Client: The target is a TonB C-terminal domain-containing protein from a Gemmatimonadales bacterium, and the binder is a nanobody.
Target sequence: MGPGSGRGAGEGGAIRPPELRDLAFPFDNPPKELRGASLDVTFWVRMDGRVERYRVQPQITDRGYARKFDEVIRAFRFTPARAPDGSRIAGTTTVTFTLPGKRSS
Starting nanobody: QVQLQESGGGLVQPGGSLRLSCIASGRTIGLDVRGWFRQVPGKERTFVSGISDEGGNIYYVNSVKGRFTISRDRAKNTVYLQMNSLKPEDTAVYYCAALDGLLYKQYWGQGTQVTVSS

The predicted pose of the binder on its target:
């Protein structure tokens, strides 16, 4: 079984990765270096759909923004990954977020 | 108290395009995020794309990135999903969703069918 990133992992039809269940609050006011950036967030999702941990690329180096980001990310809820027999298992998935480039009205 | 209505679904050939619309009505102040989910019969509803009300955050699941574009018209209280380079795998009922950050409540539309078939 691959890392569950979604890149070809479902080709064999074995494991269904977690999917975001609900919309999540926005990541407002990114620091200058992240404006307009695309963040790839890999979530490790528990069998109950909660976020166990995550990794974000590129890294967020602004401490204040990282703290807010962490709070938002941990509020995400997913459907759990599914084994081939349909049972719930822990799994991973990657979601891409594009941050605002400048304020829009 | 919030109503969401999707439109724009239909039958298209592979490689074709459709534009989905979702208009919101009722108490729409405080809707922080809007987006699209899709569901194939017998499977769970899955995330497609989202857009924040302010700040311009945009979210895509990797399988549609580069092919689908979400946008909004604030004056019409409408969110769009432009779907290009459609594949049979995109066949599903597409649901609009909205998140009310004040009430911590998510609202759903009734769905619009998209069928990609030759």
């Amino acid at each position: 079984m691959g890392p569950g990133s979604g890149r070809g992992a479902g080709e064999g039809g074995a494991i269904r990765p977690p999917e975001l269940r609900d919309l999540a609050f926005p990541f407002d006011n990114p620091p200058k270096e992240l404006r307009g950036a695309s963040l790839d967030v890999t979530f490790w999702v528990r069998m109950d759909g909660r976020v166990e941990r995550y990794r974000v690329q590129p890294q967020i180096t602004d401490r204040g923004y990282a703290r807010k980001f962490d709070e938002v990310i941990r509020a995400f809820r997913f459907t759990p990954a599914r084994a081939p027999d349909g049972s719930r298992i822990a799994g991973t998935t990657t979601v891409t977020f594009t941050l605002p480039g400048k304020r829009s009205s | 108290q919030v109503q969401l209505q999707e439109s724009g679904g239909g039958l298209v050939q592979p490689g074709g395009s459709l534009r989905l619309s979702c208009i919101a009505s009722g108490r729409t102040i405080g809707l922080d995020v809007r987006g699209w989910f899709r569901q194939v019969p017998g499977k769970e509803r899955t995330f497609v794309s989202g857009i924040s009300d302010e700040g311009g955050n945009i979210y895509y699941v990797n399988s549609v990135k580069g092919r689908f574009t979400i946008s909004r018209d604030r004056a019409k209280n409408t969110v769009y999903l432009q779907m290009n380079s459609l594949k049979p795998e995109d066949t599903a009922v597409y649901y609009c969703a909205a998140l009310d950050g004040l009430l911590y409540k998510q609202y759903w539309g009734q769905g619009t069918q998209v069928t990609v078939s030759s």
Where do they meet?

Consultant: Numbering simply runs along each chain as shown. The target offers a greasy loop, Leu20 to Phe27, beside a strand running from Thr94 to Thr98. In the starting design, nanobody CDR3 and Val33 of CDR1 cover target Leu23, while CDR2 runs along the strand. Every verdict on binding here is a forecast drawn from how a modelled interface scores; the structures are modelled too, and nothing has been measured.

Client: Take the mutant G35D/N57S/Y59N. Is it predicted to favour binding?

Consultant: It is predicted to disfavour it, so the starting design stays the working design. In CDR2, Asn57 packs on target Pro26 and Phe27 and bonds to the Phe27 backbone, while Tyr59 bonds to the backbone of Ala24 and Phe25 and packs on Phe97. Gly35 only grazes Leu23. The mutant yields no reliable pose; smaller side chains at 57 and 59 plausibly cover less of the greasy surface.

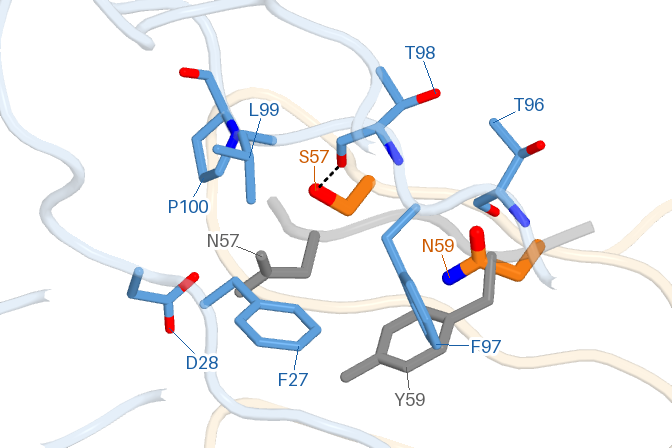
N57S and Y59N near target Phe27, Thr96 and Phe97, with old side chains gray, new ones orange and target residues blue. Dashes in these pictures mark polar contacts in a single prediction; the text goes by what most predictions agree on, which may be fewer bonds.

Client: From the same design, is V33M/R34V/G55I/Q106Y predicted to raise or lower binding?

Consultant: Lower it, the model expects, and nothing is carried forward. Val33 packs on target Leu23, and CDR3's Gln106 packs on Asp22 and Leu23 while bonding to the Leu23 backbone. Arg34 has only a light touch on Leu23, and Gly55 has no steady contact. The mutant's placement is too uncertain to read, so no single mutation can be blamed.

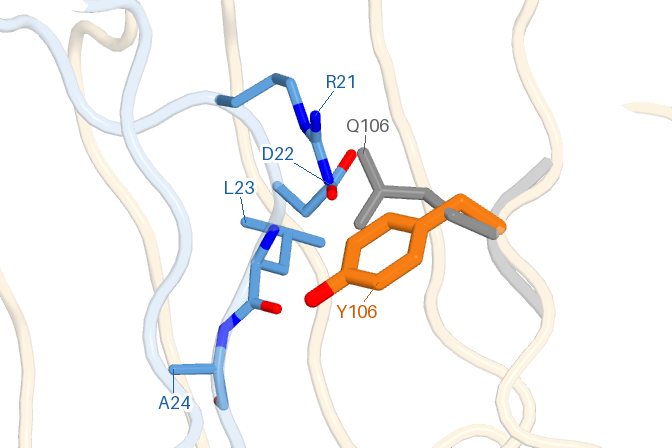
Q106Y laid onto the earlier design's pose, beside target Asp22 and Leu23.

Client: Is Y59E/Y104F expected to weaken or strengthen binding?

Consultant: It weakens it, by prediction, and the working design is unchanged. Tyr59 has the contacts already described, and Tyr104 in CDR3 packs on target Phe25. No dependable pose emerges for the mutant. A likely factor is Glu59's negative charge, which suits greasy Phe97 poorly.

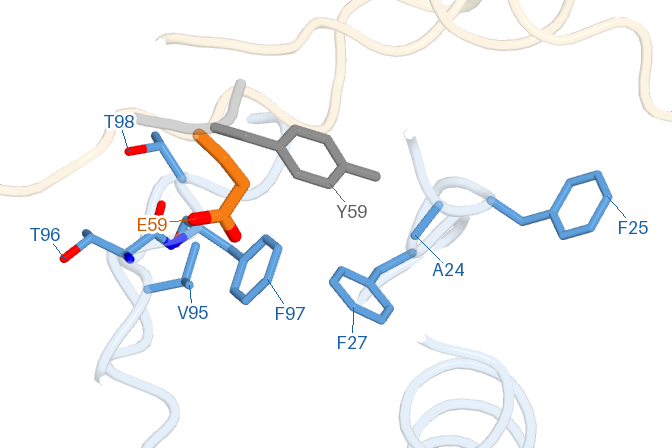
Y59E laid onto the earlier design's pose, near target Ala24, Phe25 and Phe97.

Client: Does predicted binding survive S52R/A97I/L99G/G101V intact?

Consultant: No, it is predicted to weaken, so these mutations are dropped. The nanobody's Leu99 packs on target Leu23, Ala24 and Phe25, whereas Ser52, Ala97 and Gly101 make only glancing contacts with the loop. The model cannot settle the mutant's position. Glycine at 99 removes a greasy side chain, which may contribute, but four changes came together.

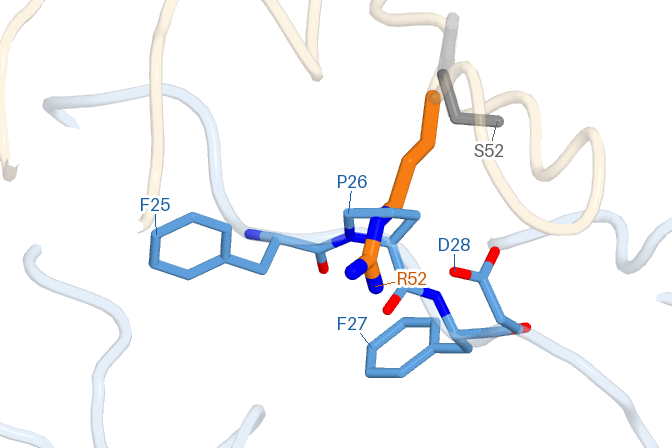
S52R laid onto the earlier design's pose, near target Phe25, Pro26 and Asp28.

Client: And D32S/L99G: is that predicted to favour binding?

Consultant: It is predicted to disfavour it, and the starting design still stands. Asp32, in CDR1, lightly touches target Phe25 and Pro26; Leu99 is the stronger contact. The mutant again lacks a trustworthy pose. Losing leucine's greasy surface is a reasonable suspect, though D32S changed too.

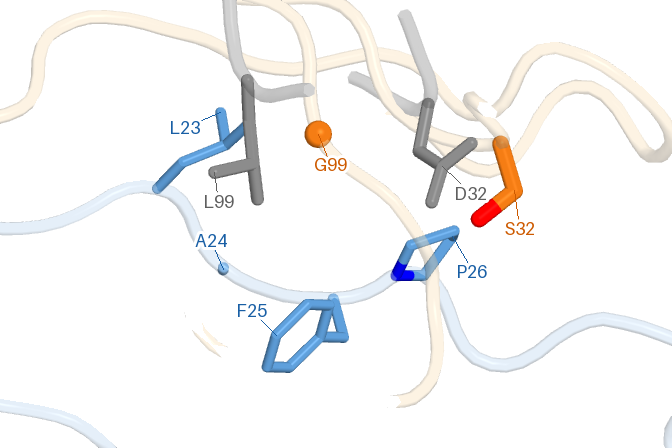
D32S and L99G near target Leu23, Phe25 and Pro26.

Client: Is E54R/N57I predicted to raise or lower binding?

Consultant: Raise it, most likely, and both mutations enter the working design. Ile57 gives up Asn57's bond to the Phe27 backbone but keeps Pro26 and Phe27 and adds target Phe97 and Leu99. Its greasier side chain probably suits this patch. Position 54 has no steady contact before or after. Elsewhere, Tyr59 gains Val95 but loses its bond to the Phe25 backbone, and Tyr104 leaves Phe25.

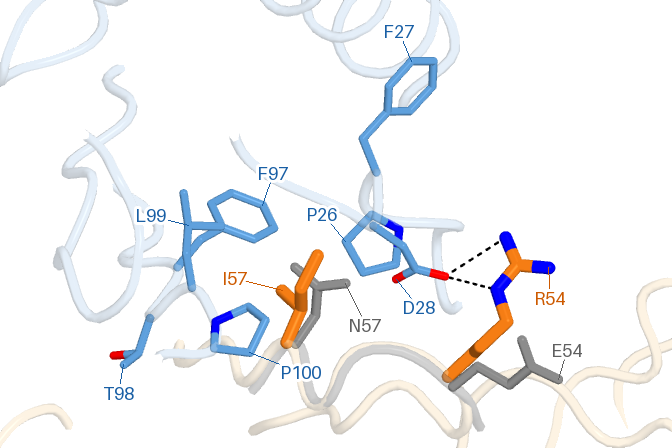
E54R and N57I near target Pro26, Phe27, Phe97 and Leu99.

Client: On that new design, is R34L/D53E/Y59F/A98V expected to weaken or strengthen binding?

Consultant: It weakens it greatly, by prediction, and is set aside. Tyr59 now bonds to the Ala24 backbone and packs on target Val95 and Phe97. Arg34 and Ala98 skim Leu23, and Asp53 has no steady contact. The mutant has no pose worth reading. Phenylalanine's side chain cannot form tyrosine's hydrogen bond, which may be part of the cost.

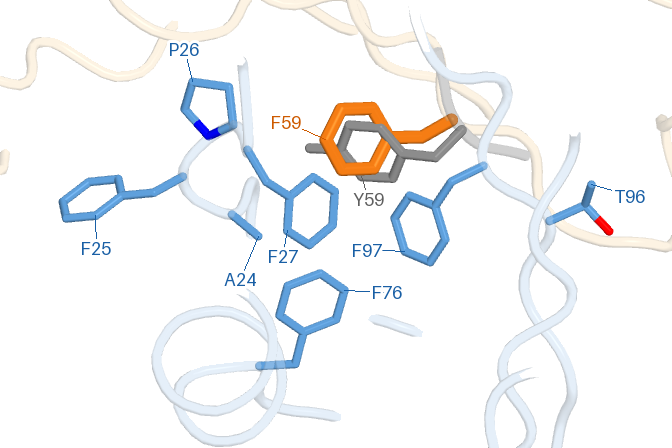
Y59F near target Ala24, Thr96 and Phe97.

Client: Does predicted binding survive I57A/L99K intact?

Consultant: Yes, it is predicted to stay about the same, and the working design is kept as it was. Ala57 holds Pro26 and picks up Pro100, but loses target Phe27, Phe97 and Leu99. Lys99 leaves Phe25 yet still packs on Leu23 and now bonds to its backbone. Phe47 gains Leu23, and Ser52 and Gly55 gain bonds to Asp28. These gains may offset the smaller side chain at 57.

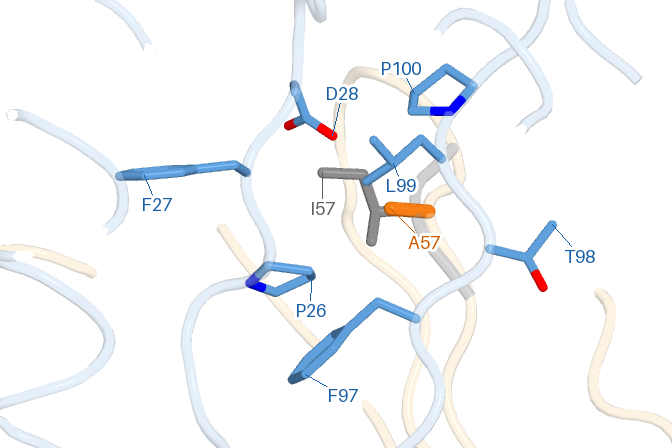
I57A near target Pro26, Phe27, Phe97 and Pro100.

Client: Is I57K/Y59L predicted to favour binding?

Consultant: It is predicted to disfavour it strongly, so Ile57 and Tyr59 remain. Ile57 lies among target Pro26, Phe27, Phe97 and Leu99, next to Tyr59's contacts with Ala24, Val95 and Phe97. The model finds no convincing pose for the mutant. A charged lysine probably fits poorly in such greasy surroundings, though Y59L may matter as well.

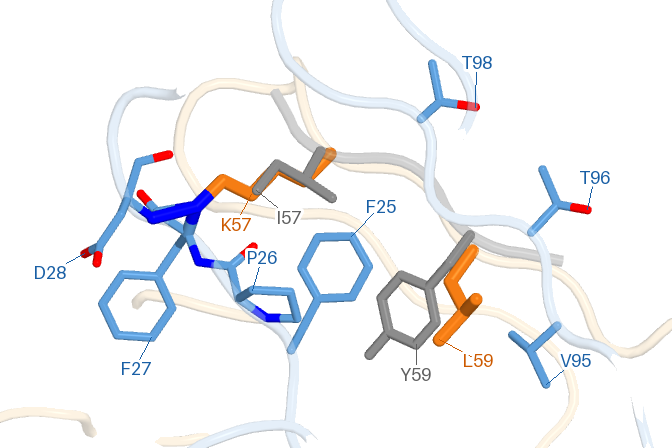
I57K and Y59L near target Phe25, Phe27 and Val95.

Client: Is D32Y/V33S/Y59T predicted to raise or lower binding?

Consultant: Raise it, by a large predicted margin, and all three are carried forward. Tyr32 loses Asp32's packing on target Phe25. Ser33 keeps Phe25 but gives up Leu23 and Pro26. Thr59 holds Phe97 and exchanges the bond to the Ala24 backbone for one to Thr96's. Ser52 and Ile57 gain Phe25, while Ile57 loses Phe27 and Leu99 loses Phe25. These mixed exchanges don't explain so large a gain.

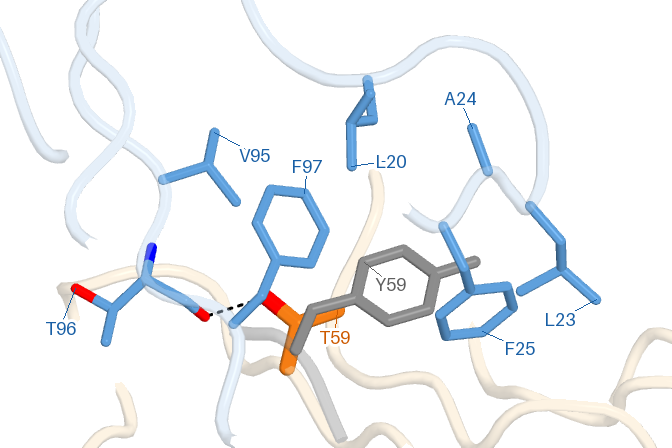
Y59T near target Ala24, Val95, Thr96 and Phe97.

Client: Is G56L/Q106Y expected to weaken or strengthen binding to that design's target site?

Consultant: It weakens it greatly, the model predicts, and neither mutation is kept. Leu56 packs on target Pro100, where Gly56 had a light touch. Tyr106 retains Gln106's packing on Leu23 and bond to its backbone, and adds a bond to Asp22. Ile57 does lose Phe97 and Leu99, but the contacts alone don't account for the size of the drop.

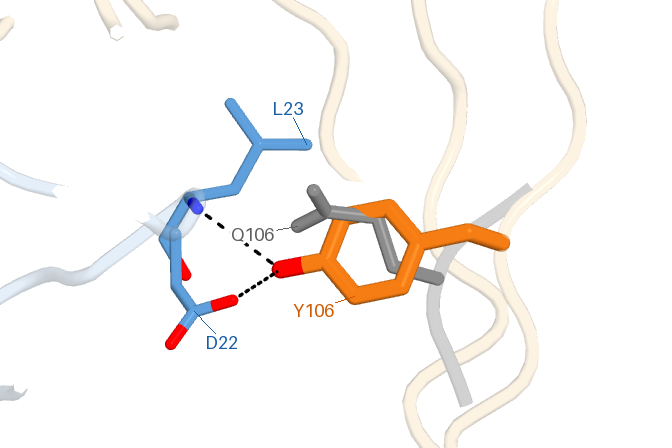
Q106Y near target Asp22 and Leu23.

Client: Does predicted binding survive A97I/L99K intact?

Consultant: Yes, and it is predicted to improve, so both join the working design. Ile97 packs on target Leu23 as Ala97 did, and Lys99 keeps Leu99's packing there while adding a bond to the Leu23 backbone. Phe37 and Gln106 let go of Leu23. The added bond may help, but the pair was tested together.

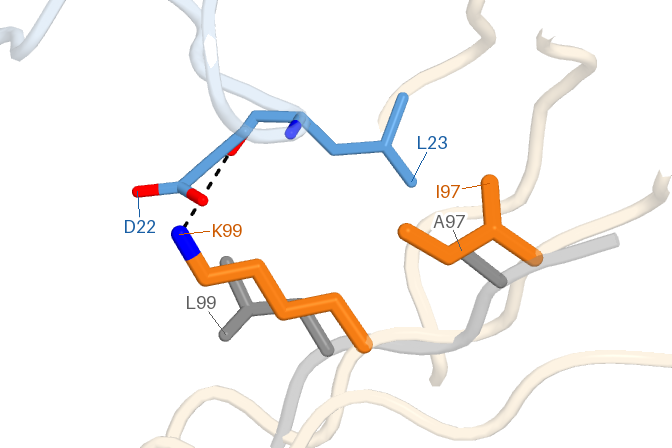
A97I and L99K near target Asp22 and Leu23.

Client: Is R34K/I97P predicted to favour binding?

Consultant: It is predicted to disfavour it strongly, so Arg34 and Ile97 stay. Pro97 merely skims target Leu23, where Ile97 packed firmly. Lys34 brushes Leu23 and Phe25, little different from Arg34, and Phe37 regains Leu23. Weaker greasy contact at 97 is a plausible reason.

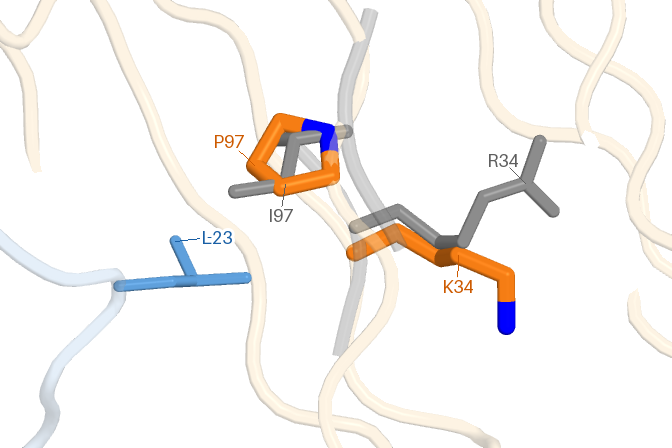
R34K and I97P near target Leu23.

Client: Is S33L/G50L predicted to raise or lower binding?

Consultant: Lower it, and by a lot, according to the prediction; both are rejected. Ser33 packs on target Phe25, and Gly50, in CDR2, lightly touches Leu23 and Phe25. The mutant's pose is not reliable. Two larger side chains may crowd this spot.

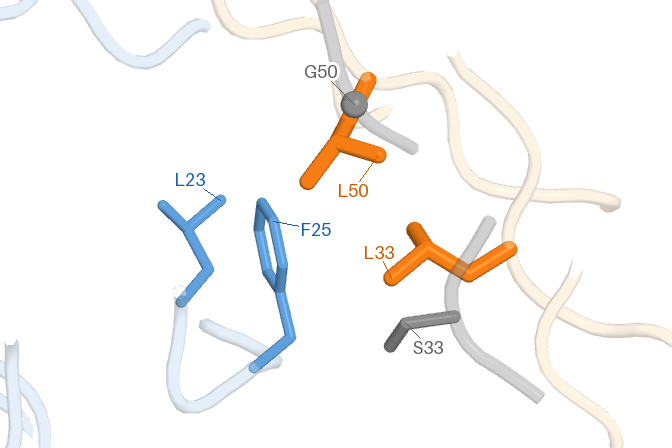
S33L and G50L near target Leu23 and Phe25.

Client: Is G30S/R34M/I58A/Q106L expected to weaken or strengthen binding?

Consultant: It strengthens it, by prediction, and all four are adopted. Ala58 keeps the backbone pairing with target Thr98 and adds another backbone bond there. Leu106 packs on Asp22. Ser30 has no steady contact, and Met34 only grazes Leu23. Thr59 regains a bond to the Ala24 backbone, Tyr60 pairs with Thr96, and Asn62 packs on Thr94. Against that, Glu44 loses its salt bridge with Arg82, and Ile57 loses Phe97 and Leu99. Firmer contact along the strand may be what helps.

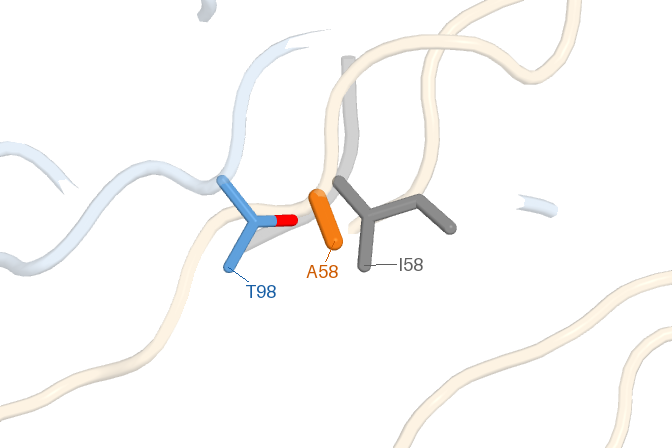
I58A near target Thr98.

Client: Does predicted binding survive S52W/G55F/I57V/A58L intact?

Consultant: No, it is predicted to weaken greatly, and the working design holds. Ser52 packs on target Phe25; Ile57 now packs on Phe25, Pro26, Asp28 and Pro100; Ala58 pairs with Thr98. Gly55 has no steady contact. The mutant gives no usable pose. Added bulk at 52, 55 and 58 may be to blame, but the mutations are not separated.

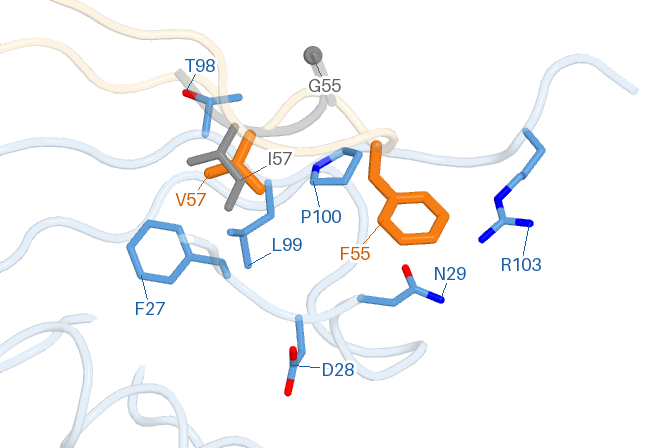
G55F and I57V near target Phe27, Asp28 and Pro100.

Client: Is T59F/K99H predicted to favour binding?

Consultant: It is predicted to disfavour it strongly, so Thr59 and Lys99 stay. Thr59 bonds to the Ala24 backbone and packs on target Phe25 and Phe97. Lys99 forms a salt bridge with Asp22, besides bonding to the Leu23 backbone and packing on Leu23. No firm pose results. Phenylalanine cannot replace threonine's side-chain hydrogen bond, one likely cost.

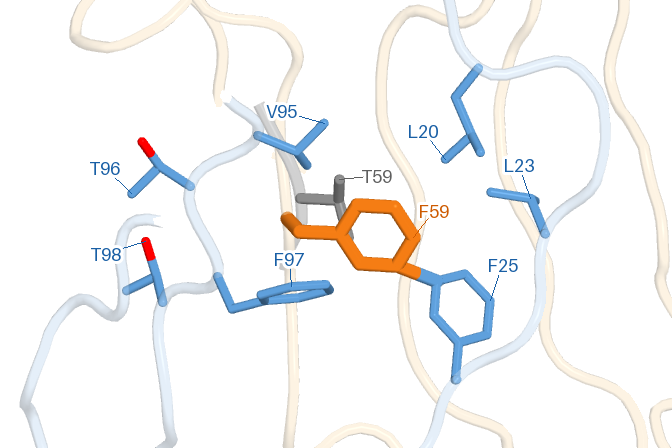
T59F near target Phe25, Thr96 and Phe97.

Client: Is S33M/S52F predicted to raise or lower binding?

Consultant: Lower it, by a wide predicted margin, so both serines are retained. Each packs on target Phe25. The mutant cannot be placed with confidence; as with S33L/G50L, larger side chains here may simply not fit.

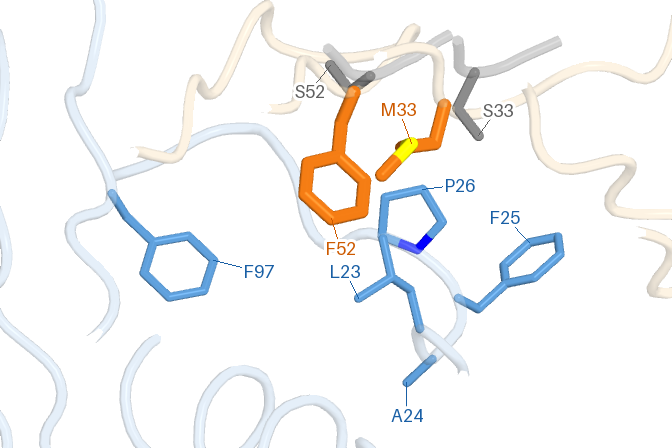
S33M and S52F near target Leu23, Phe25 and Pro26.

Client: Which design leads at the end?

Consultant: The one carrying G30S/R34M/I58A/Q106L on top of the earlier accepted mutations. It is predicted to bind far better than the starting design.
Final nanobody: QVQLQESGGGLVQPGGSLRLSCIASGRTISLYSMGWFRQVPGKERTFVSGISDRGGIATYVNSVKGRFTISRDRAKNTVYLQMNSLKPEDTAVYYCIAKDGLLYKLYWGQGTQVTVSS

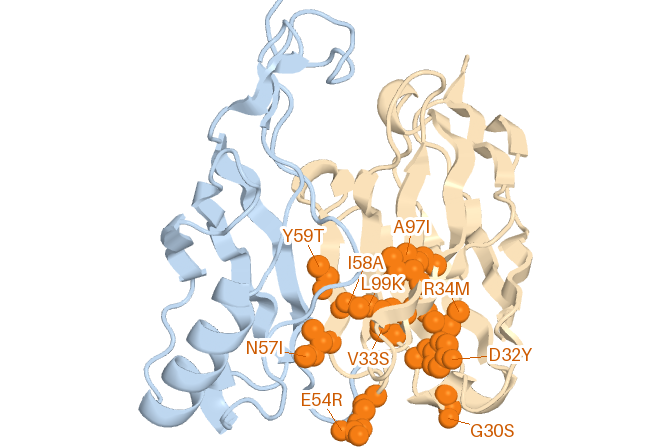
The whole final complex, with the target pale blue, the nanobody pale orange and the side chains that differ from the start as orange spheres.

Client: So what does this target want from a binder?

Consultant: The predictions favor small serines at 33 and 52 against target Phe25; every larger replacement tried in the improved designs fell in mutants that lost. At 57 they favor a greasy side chain, with isoleucine the best supported; alanine held level only alongside L99K. Position 59 wants to reach both the Ala24 backbone and Phe97, which threonine does, while phenylalanine lost in both its mutants. In CDR3, isoleucine at 97 suits Leu23 and proline looks poor. Lysine at 99 can serve Leu23 and acidic Asp22 together, whereas glycine and histidine sat in losing mutants. At 106, leucine is in the leading design and tyrosine lost twice, in mixed company. Along the strand, keep the backbone pairing of Ala58 and Tyr60 with Thr98 and Thr96, and keep Asn62 at Thr94 and Lys65 at Asp40. Avoid charge at 57 and be wary of bulk at 50, 55 and 56. Most mutations were tested in groups, so these remain leanings rather than rules.